Designing a minibinder against a Verrucomicrobiota kinase domain

The target is an aspartate/glutamate/uridylate kinase domain-containing protein from a Verrucomicrobiota bacterium: MAKRWVIKLGSGLLTRKDGKVDRVQIGRIADQVAQLMKKDIQVVIVTSGAVAAGMTAMGLDKRPKEARELQACATVGQPELMSEYGKHFRRHKLLGAQMLLTYWDLDSRACTRNARATLDLLLTRKRFVPIINENDAIADGGGRLARHSFRHRWLDDQV

The starting binder has 85 residues: MRVLAKRPNSVVVVNEKYGLIIHIMLVQNPEIRQAYINLYNEEGGLVAVGVYDDEGELEIVGKIEDKEEVAREVRRVVEELIREQ

Co-folded model of the target and the binder:
């Protein structure tokens, strides 16, 4: 049975004191993950820091308080965060595979089961490193309005 | 396919035939030509993920109906988004 490690990375670990993404730290983590995978360990990364990356990319000095602005920061920051992981995994001929979980994946047993099944399939493909985002802008008190707006916007657009 | 939202580096489209919401996101790094694809059902739950790699290979992982047709559609959208950069 292959060993499976879940590495949860909090925003404090991935964010420098100046608020910018710690690119050196992400590089070191990616190197360590590659070493683990060479030893036949299945690795899943649970990352954070999309809002912080977005603040850096947008030149903001303070974390926005409004849900819409937090959502914009996370939207801009998520590709930047994945770019840093992707750059470092590329050196090891690995691909980061983004798994952006929705509120429904966290709240519904059926959705959670589907997301887990997808994760299991990814882990059988040895060139992928699943990177699950824990989005602080959606999950915390400031992000609950953004999560509800996102769901309603999607549903309204389905018509 | 219908476009729900579009930004310079990402797009959300709907495949009404299979009931999929498809979120495509380009990596914002000129040294890396990759895209990340997340596919959701109509309830909003994640049912598949895809990666478009540096060599232009697209792989979709997950249980979705008619994966080959969906992959062709996703590739077309990804490559159009890349051309717009």
């Amino acid at each position: 049975m292959a060993k499976r490690w879940v590495i949860k990375l909090g925003s404090g670990l991935l964010t420098r004191k100046d608020g910018k993404v710690d690119r050196v730290q992400i590089g070191r983590i990616a190197d360590q993950v590659a070493q683990l995978m060479k030893k036949d360990i299945q690795v899943v990364i649970v990352t954070s820091g999309a809002v912080a990356a977005g603040m850096t990319a947008m030149g903001l000095d303070k974390r926005p308080k409004e849900a819409r602005e937090l959502q914009a920061c996370a939207t801009v920051g998520q590709p930047e965060l994945m770019s840093e992981y992707g750059k470092h995994f590329r050196r090891h001929k690995l691909l980061g595979a983004q798994m952006l979980l929705t509120y429904w994946d966290l709240d519904s047993r059926a959705c959670t089961r589907n997301a887990r099944a997808t994760l299991d399939l990814l882990l059988t493909r040895k060139r992928f490193v699943p990177i699950i985002n824990e989005n602080d802008a959606i999950a915390d008190g400031g992000g609950r309005l953004a999560r509800h707006s996102f769901r309603h916007r999607w549903l309204d657009d389905q018509v | 396919m219908r476009v729900l939202a579009k930004r310079p580096n990402s797009v959300v489209v709907v495949n009404e035939k299979y009931g999929l919401i498809i979120h495509i996101m380009l990596v914002q790094n000129p040294e890396i030509r990759q895209a990340y694809i997340n596919l959701y059902n109509e309830e909003g739950g994640l049912v598949a993920v895809g990666v478009y790699d540096d060599e232009g290979e697209l792989e979709i992982v997950g249980k979705i109906e008619d994966k080959e047709e969906v992959a062709r559609e996703v590739r077309r959208v990804v490559e159009e988004l890349i051309r717009e950069q």

The binder's strands and loops lie across the target helix bearing P79, M82 and S83, the extended stretch from A97 to T102, and a patch where L121, L122 and F128 adjoin R125 and R127. All structures and binding outcomes here are computed, not measured. Each mutant is built on, and compared with, the best design so far, called the reference. Replacements always refer to the binder.

Problem: Does G44→I/D53→Y improve recognition of the target?

Solution: No, predicted recognition is far worse. In the reference, the backbone of binder G44 hydrogen-bonds to target T102, and binder D53 grazes target L95. The mutant cannot be placed reliably. Isoleucine may distort a loop that needs glycine's flexibility, but either replacement could be responsible.

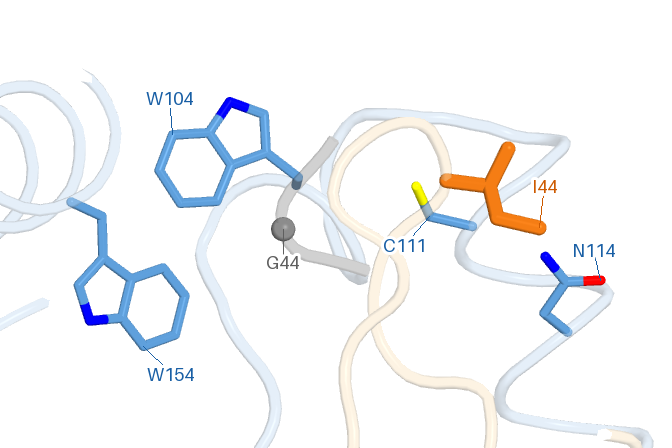
G44→I laid onto the earlier pose, with the old residue gray, the new one orange, and target W104, C111, N114 and W154 blue. Throughout, dashed lines are the polar contacts of just the one model drawn; the description keeps to bonds found in a majority of the models.

Problem: Can you say whether E43→P/V47→K raises binding?

Solution: It doesn't; it lowers predicted binding. Proline rests against target W104, which glutamate only brushes. Lysine keeps the backbone hydrogen bond to target T118 and adds packing against N114. These contacts do not explain the decline.

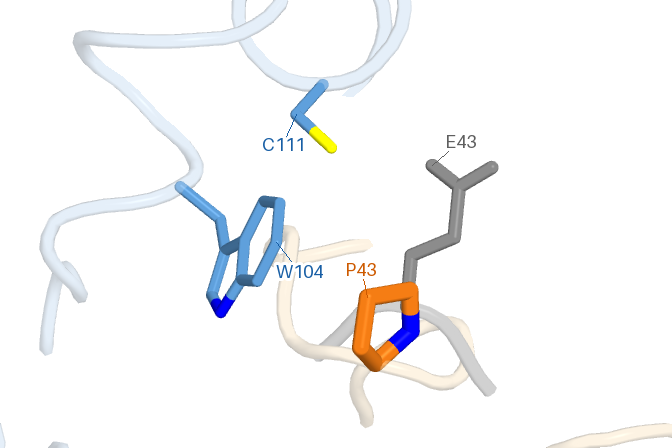
E43→P beside target W104 and C111.

Problem: Should M25→Q go into the affinity-maturation round?

Solution: Yes; it boosts predicted binding greatly, and this mutant becomes the reference. On the binder's third strand, methionine touches target Q78 and P79, while glutamine keeps only P79. A polar side chain may suit a partly exposed spot, though the contacts alone do not account for the gain.

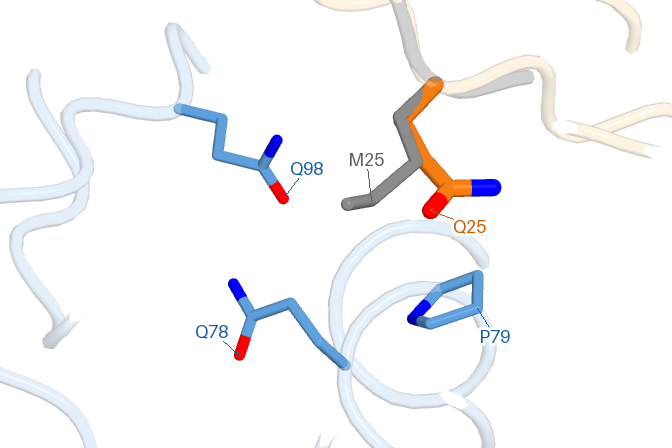
M25→Q beside target Q78, P79 and Q98.

Problem: I need a binder at least as good as the reference. Does Y36→W clear that bar?

Solution: No, it is predicted to fall short. Tyrosine, on the fourth strand, lies against target M82 and Q98, and tryptophan also reaches G96 and I131. However, binder Q25 and V27 shift from target P79 to M82, suggesting that the larger ring displaces the neighbouring strand.

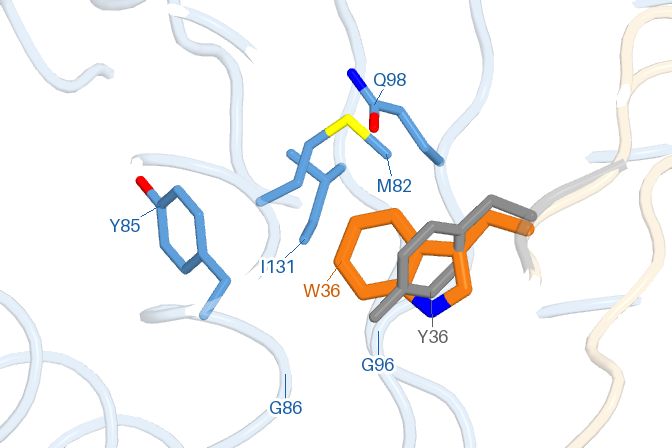
Y36→W among target M82, G96, Q98 and I131.

Problem: Can I order I32→K/E43→D without worrying about losing binding?

Solution: No, predicted binding drops sharply, and the binder docks differently. Isoleucine sits against target S83 and G86, whereas lysine hydrogen-bonds to the backbone of D156 and V159 in the target's tail. Position 43 loses its contact with target C111. The two effects cannot be separated.

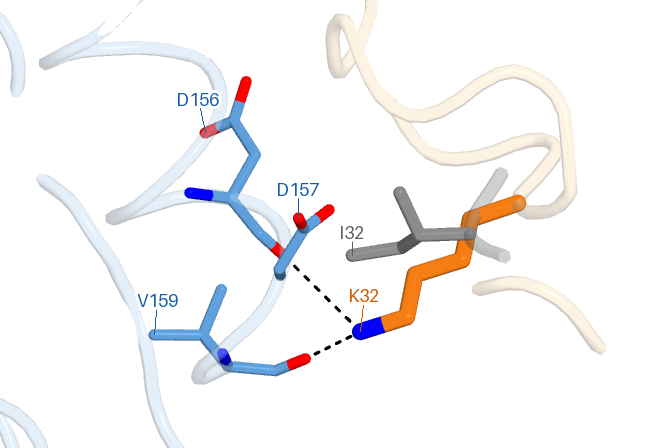
I32→K near target D156, D157 and V159, with the old binder laid onto the new pose.

Problem: Does Y40→E/D53→S confer improved recognition?

Solution: No, modelled recognition worsens greatly. Binder Y40 hydrogen-bonds to the backbone of target L100 and leans on T102, while binder D53 touches target L95 and forms a salt bridge with R127. With both the ring and that acid gone, no dependable binding arrangement emerges.

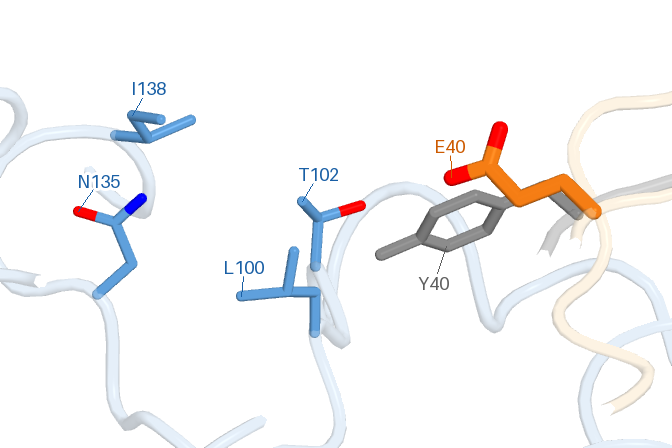
Y40→E with target L100, T102, N135 and I138.

Problem: Does D53→Y/E59→K raise binding?

Solution: It doesn't; predicted binding falls steeply. In the reference, both acids pair with target R127, and binder E59 also engages target R125 and F128. The mutant's placement is uncertain, plausibly because it removes both negative charges and sets a lysine beside the arginines.

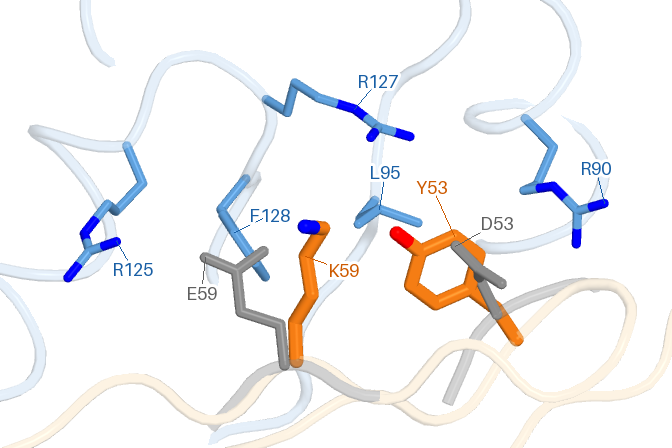
D53→Y/E59→K with target R90, L95, R125, R127 and F128.

Problem: Does V27→L belong in the affinity-maturation round?

Solution: No; it is predicted to undermine binding badly. Valine fits against target P79 and S83, while leucine meets M82 and S83. Binder N29 loses its hydrogen bond to target S83, and binder I32 leaves target G86. The longer side chain probably shifts the strand against the helix.

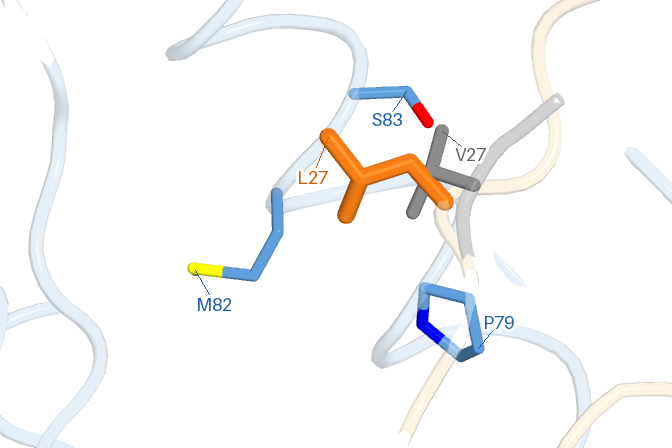
V27→L beside target P79, M82 and S83.

Problem: Is N9→F/I32→E at least as good as the reference?

Solution: No, it falls far short in the prediction. Position 9 goes from brushing target P79 to no lasting contact. Position 32 trades packing against target S83 and G86 for a hydrogen bond to S83, and binder E31 loses its salt bridge to target K87. Lost nonpolar packing may matter, although phenylalanine could contribute.

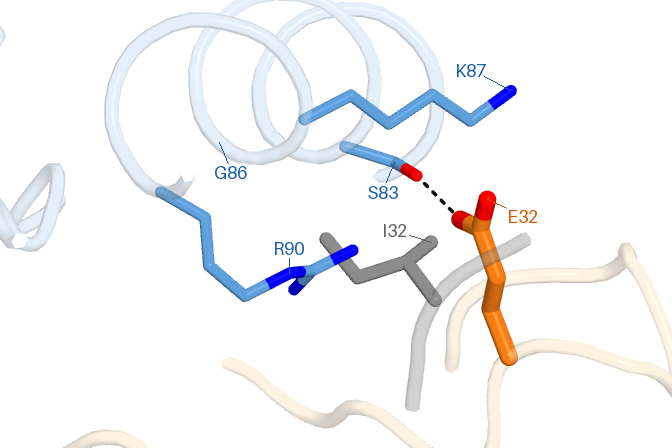
I32→E near target S83, G86, K87 and R90.

Problem: Can I order Y36→Q/E59→Y without risking binding?

Solution: No, binding is expected to drop steeply. The replacements remove the ring that rests on target M82 and Q98 and the acid that pairs with target R125 and R127. No trustworthy complex is obtained, and either loss could be the cause.

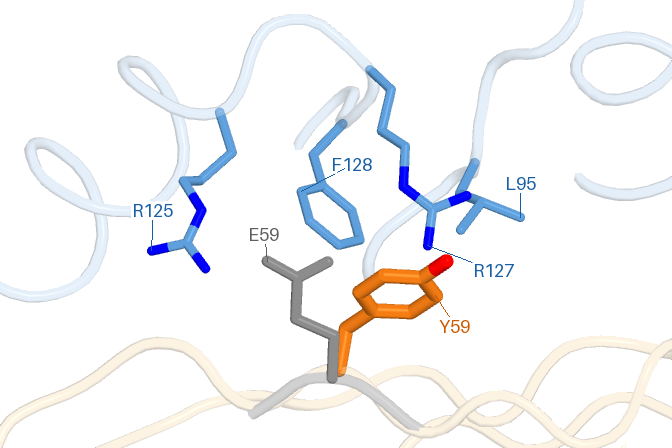
E59→Y laid onto the earlier pose, near target L95, R125, R127 and F128.

Problem: Does I21→R/E43→R improve recognition of the target?

Solution: Yes, predicted recognition improves, and this mutant becomes the reference, retaining Q25. Isoleucine has no regular partner on the target, but the longer arginine at 21 reaches the backbone of target G141 with a hydrogen bond. Binder R43 still touches target C111 and adds a hydrogen bond from its own backbone to target W104. Either or both may bring the gain.

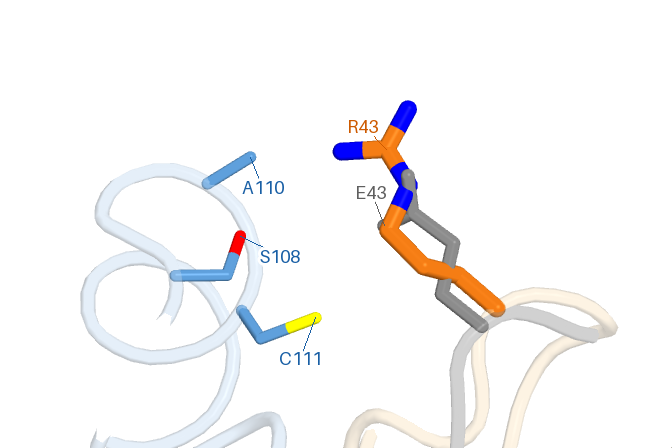
E43→R beside target S108, A110 and C111.

Problem: Can you say whether Y36→W raises binding in this new reference?

Solution: It doesn't; it lowers predicted binding. Tryptophan adds packing against target G86, G96 and I131 but gives up tyrosine's hydrogen bond to the backbone of target M82. Binder V27 again leaves target P79, so the extra bulk apparently costs more than it brings.

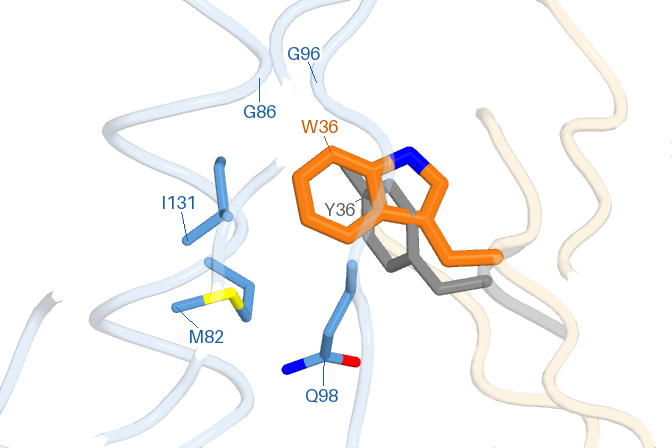
Y36→W among target M82, G86, G96, Q98 and I131.

Problem: With both arginines present, should V27→L go into the affinity-maturation round?

Solution: No; modelled binding is again far weaker. Leucine exchanges valine's contact with target P79 for one with M82. Binder N29 loses its hydrogen bond to target S83, and binder E31 its salt bridge to target K87. The repeat suggests that this spot has little room to spare.

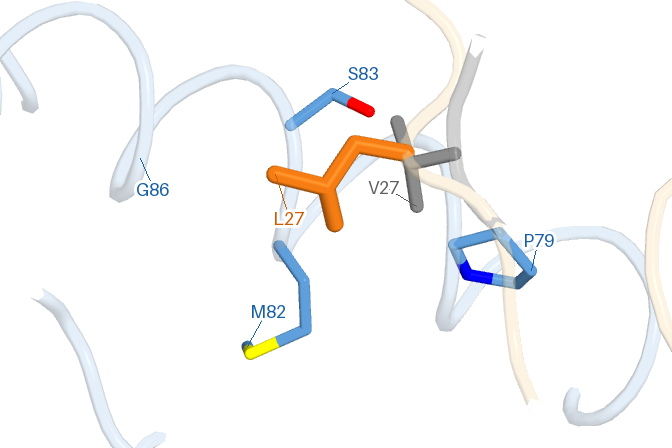
V27→L beside target P79, M82, S83 and G86.

Problem: I need to match the reference or beat it. Does Q85→R clear that bar?

Solution: No, it is predicted to fall far short. Neither residue at the binder's last position keeps in touch with the target. Yet binder Q28 and N29 gain backbone hydrogen bonds to target E80, while the links from binder N29 and E31 to target S83 and K87 disappear. The contacts do not reveal why this replacement rearranges the interface.

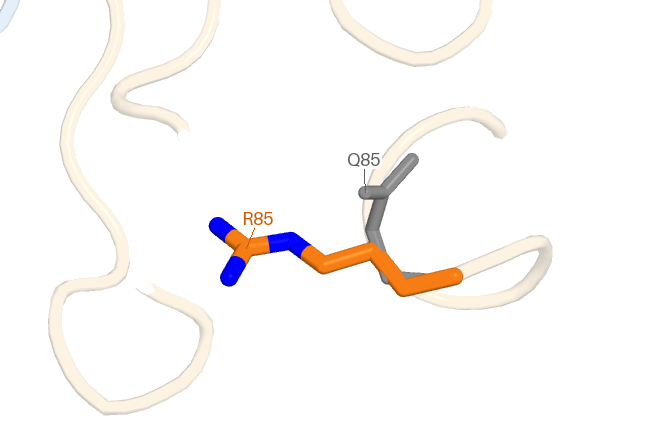
Q85→R with the old binder laid onto the new pose and no target residue close enough to draw.

Problem: Can I order L39→F without worrying about losing binding?

Solution: Yes, predicted binding holds about steady, and the reference stays unchanged. Although position 39 lies between binder N38 and Y40, neither leucine nor phenylalanine makes lasting target contact. Side chains alternate sides along a strand, so this one probably faces away.

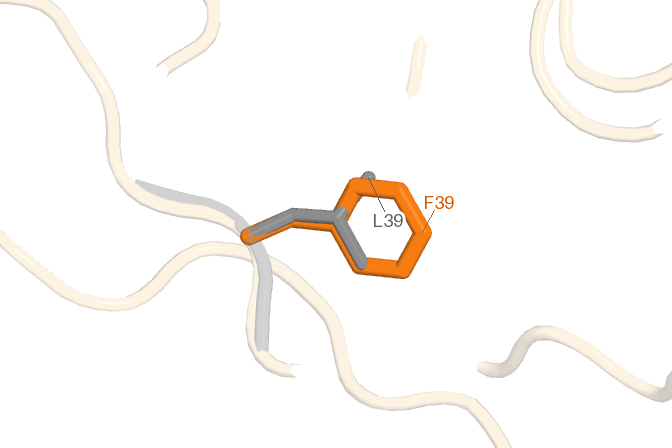
L39→F, with no target residue close enough to draw.

Problem: Does Y18→L/Y36→W confer improved recognition?

Solution: No, computed recognition worsens. Loop position 18 has no consistent target partner before or after. Tryptophan once more reaches target G96 and I131 and forfeits the hydrogen bond to M82, while binder V27 leaves target P79. Since Y36→W alone also lowers predicted binding, it is the likelier cause.

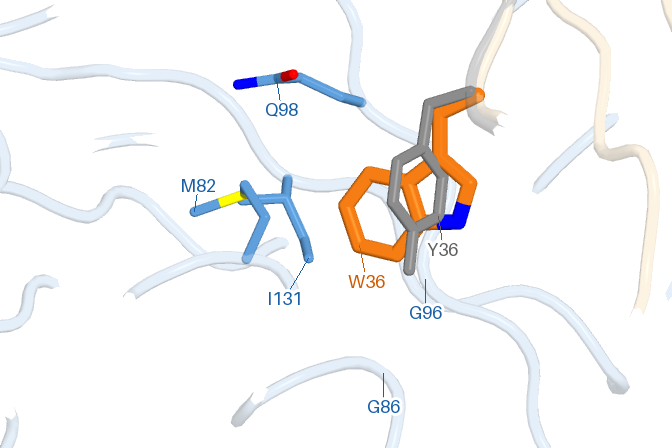
Y36→W with target M82, G86, G96, Q98 and I131.

Problem: Does I32→S raise binding?

Solution: It doesn't; predicted binding declines. Isoleucine covers target S83 and G86, whereas the small, polar serine holds no lasting contact. Binder E31 also loses its salt bridge to target K87, suggesting that nonpolar bulk at 32 steadies the adjacent loop.

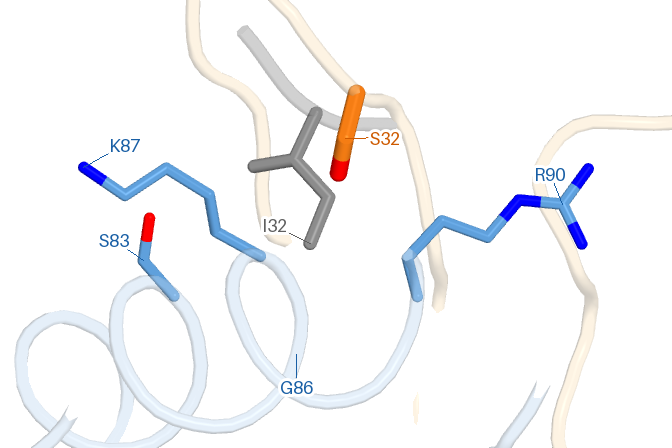
I32→S near target S83, G86, K87 and R90.

The best design carries I21→R/M25→Q/E43→R and is predicted to bind far better than the start, with a confidently modelled interface: MRVLAKRPNSVVVVNEKYGLRIHIQLVQNPEIRQAYINLYNERGGLVAVGVYDDEGELEIVGKIEDKEEVAREVRRVVEELIREQ

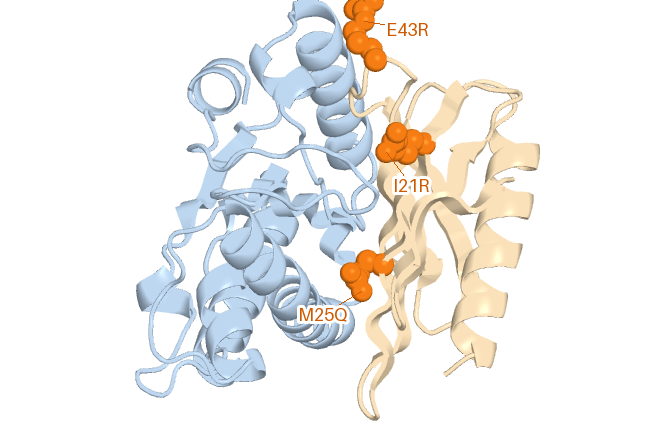
The whole final complex, with the target pale blue, the binder pale orange, and binder R21, Q25 and R43 as orange spheres.

Along the target helix, the predictions favor a binder with glutamine over methionine at 25, compact valine at 27, nonpolar isoleucine at 32 and tyrosine at 36. Leucine at 27, serine at 32 and tryptophan at 36 each lower predicted binding alone. Weaker mutants often lose the bonds from binder N29 and E31 to target S83 and K87.

In the middle of the site, binder N38 and Y40 hydrogen-bond to the target backbone, and binder G44 meets target T102. Binder V49, V51 and V61, never varied here, cover nonpolar target residues including L122 and F128. The predictions also favor keeping acids at 53 and 59 opposite target R127 and R125, and adding arginines at 21 and 43, though these positions, like 40 and 44, change only in double mutants. Charged residues at 32 look risky on similarly paired evidence, and arginine at 85 is best avoided even though it makes no lasting contact with the target.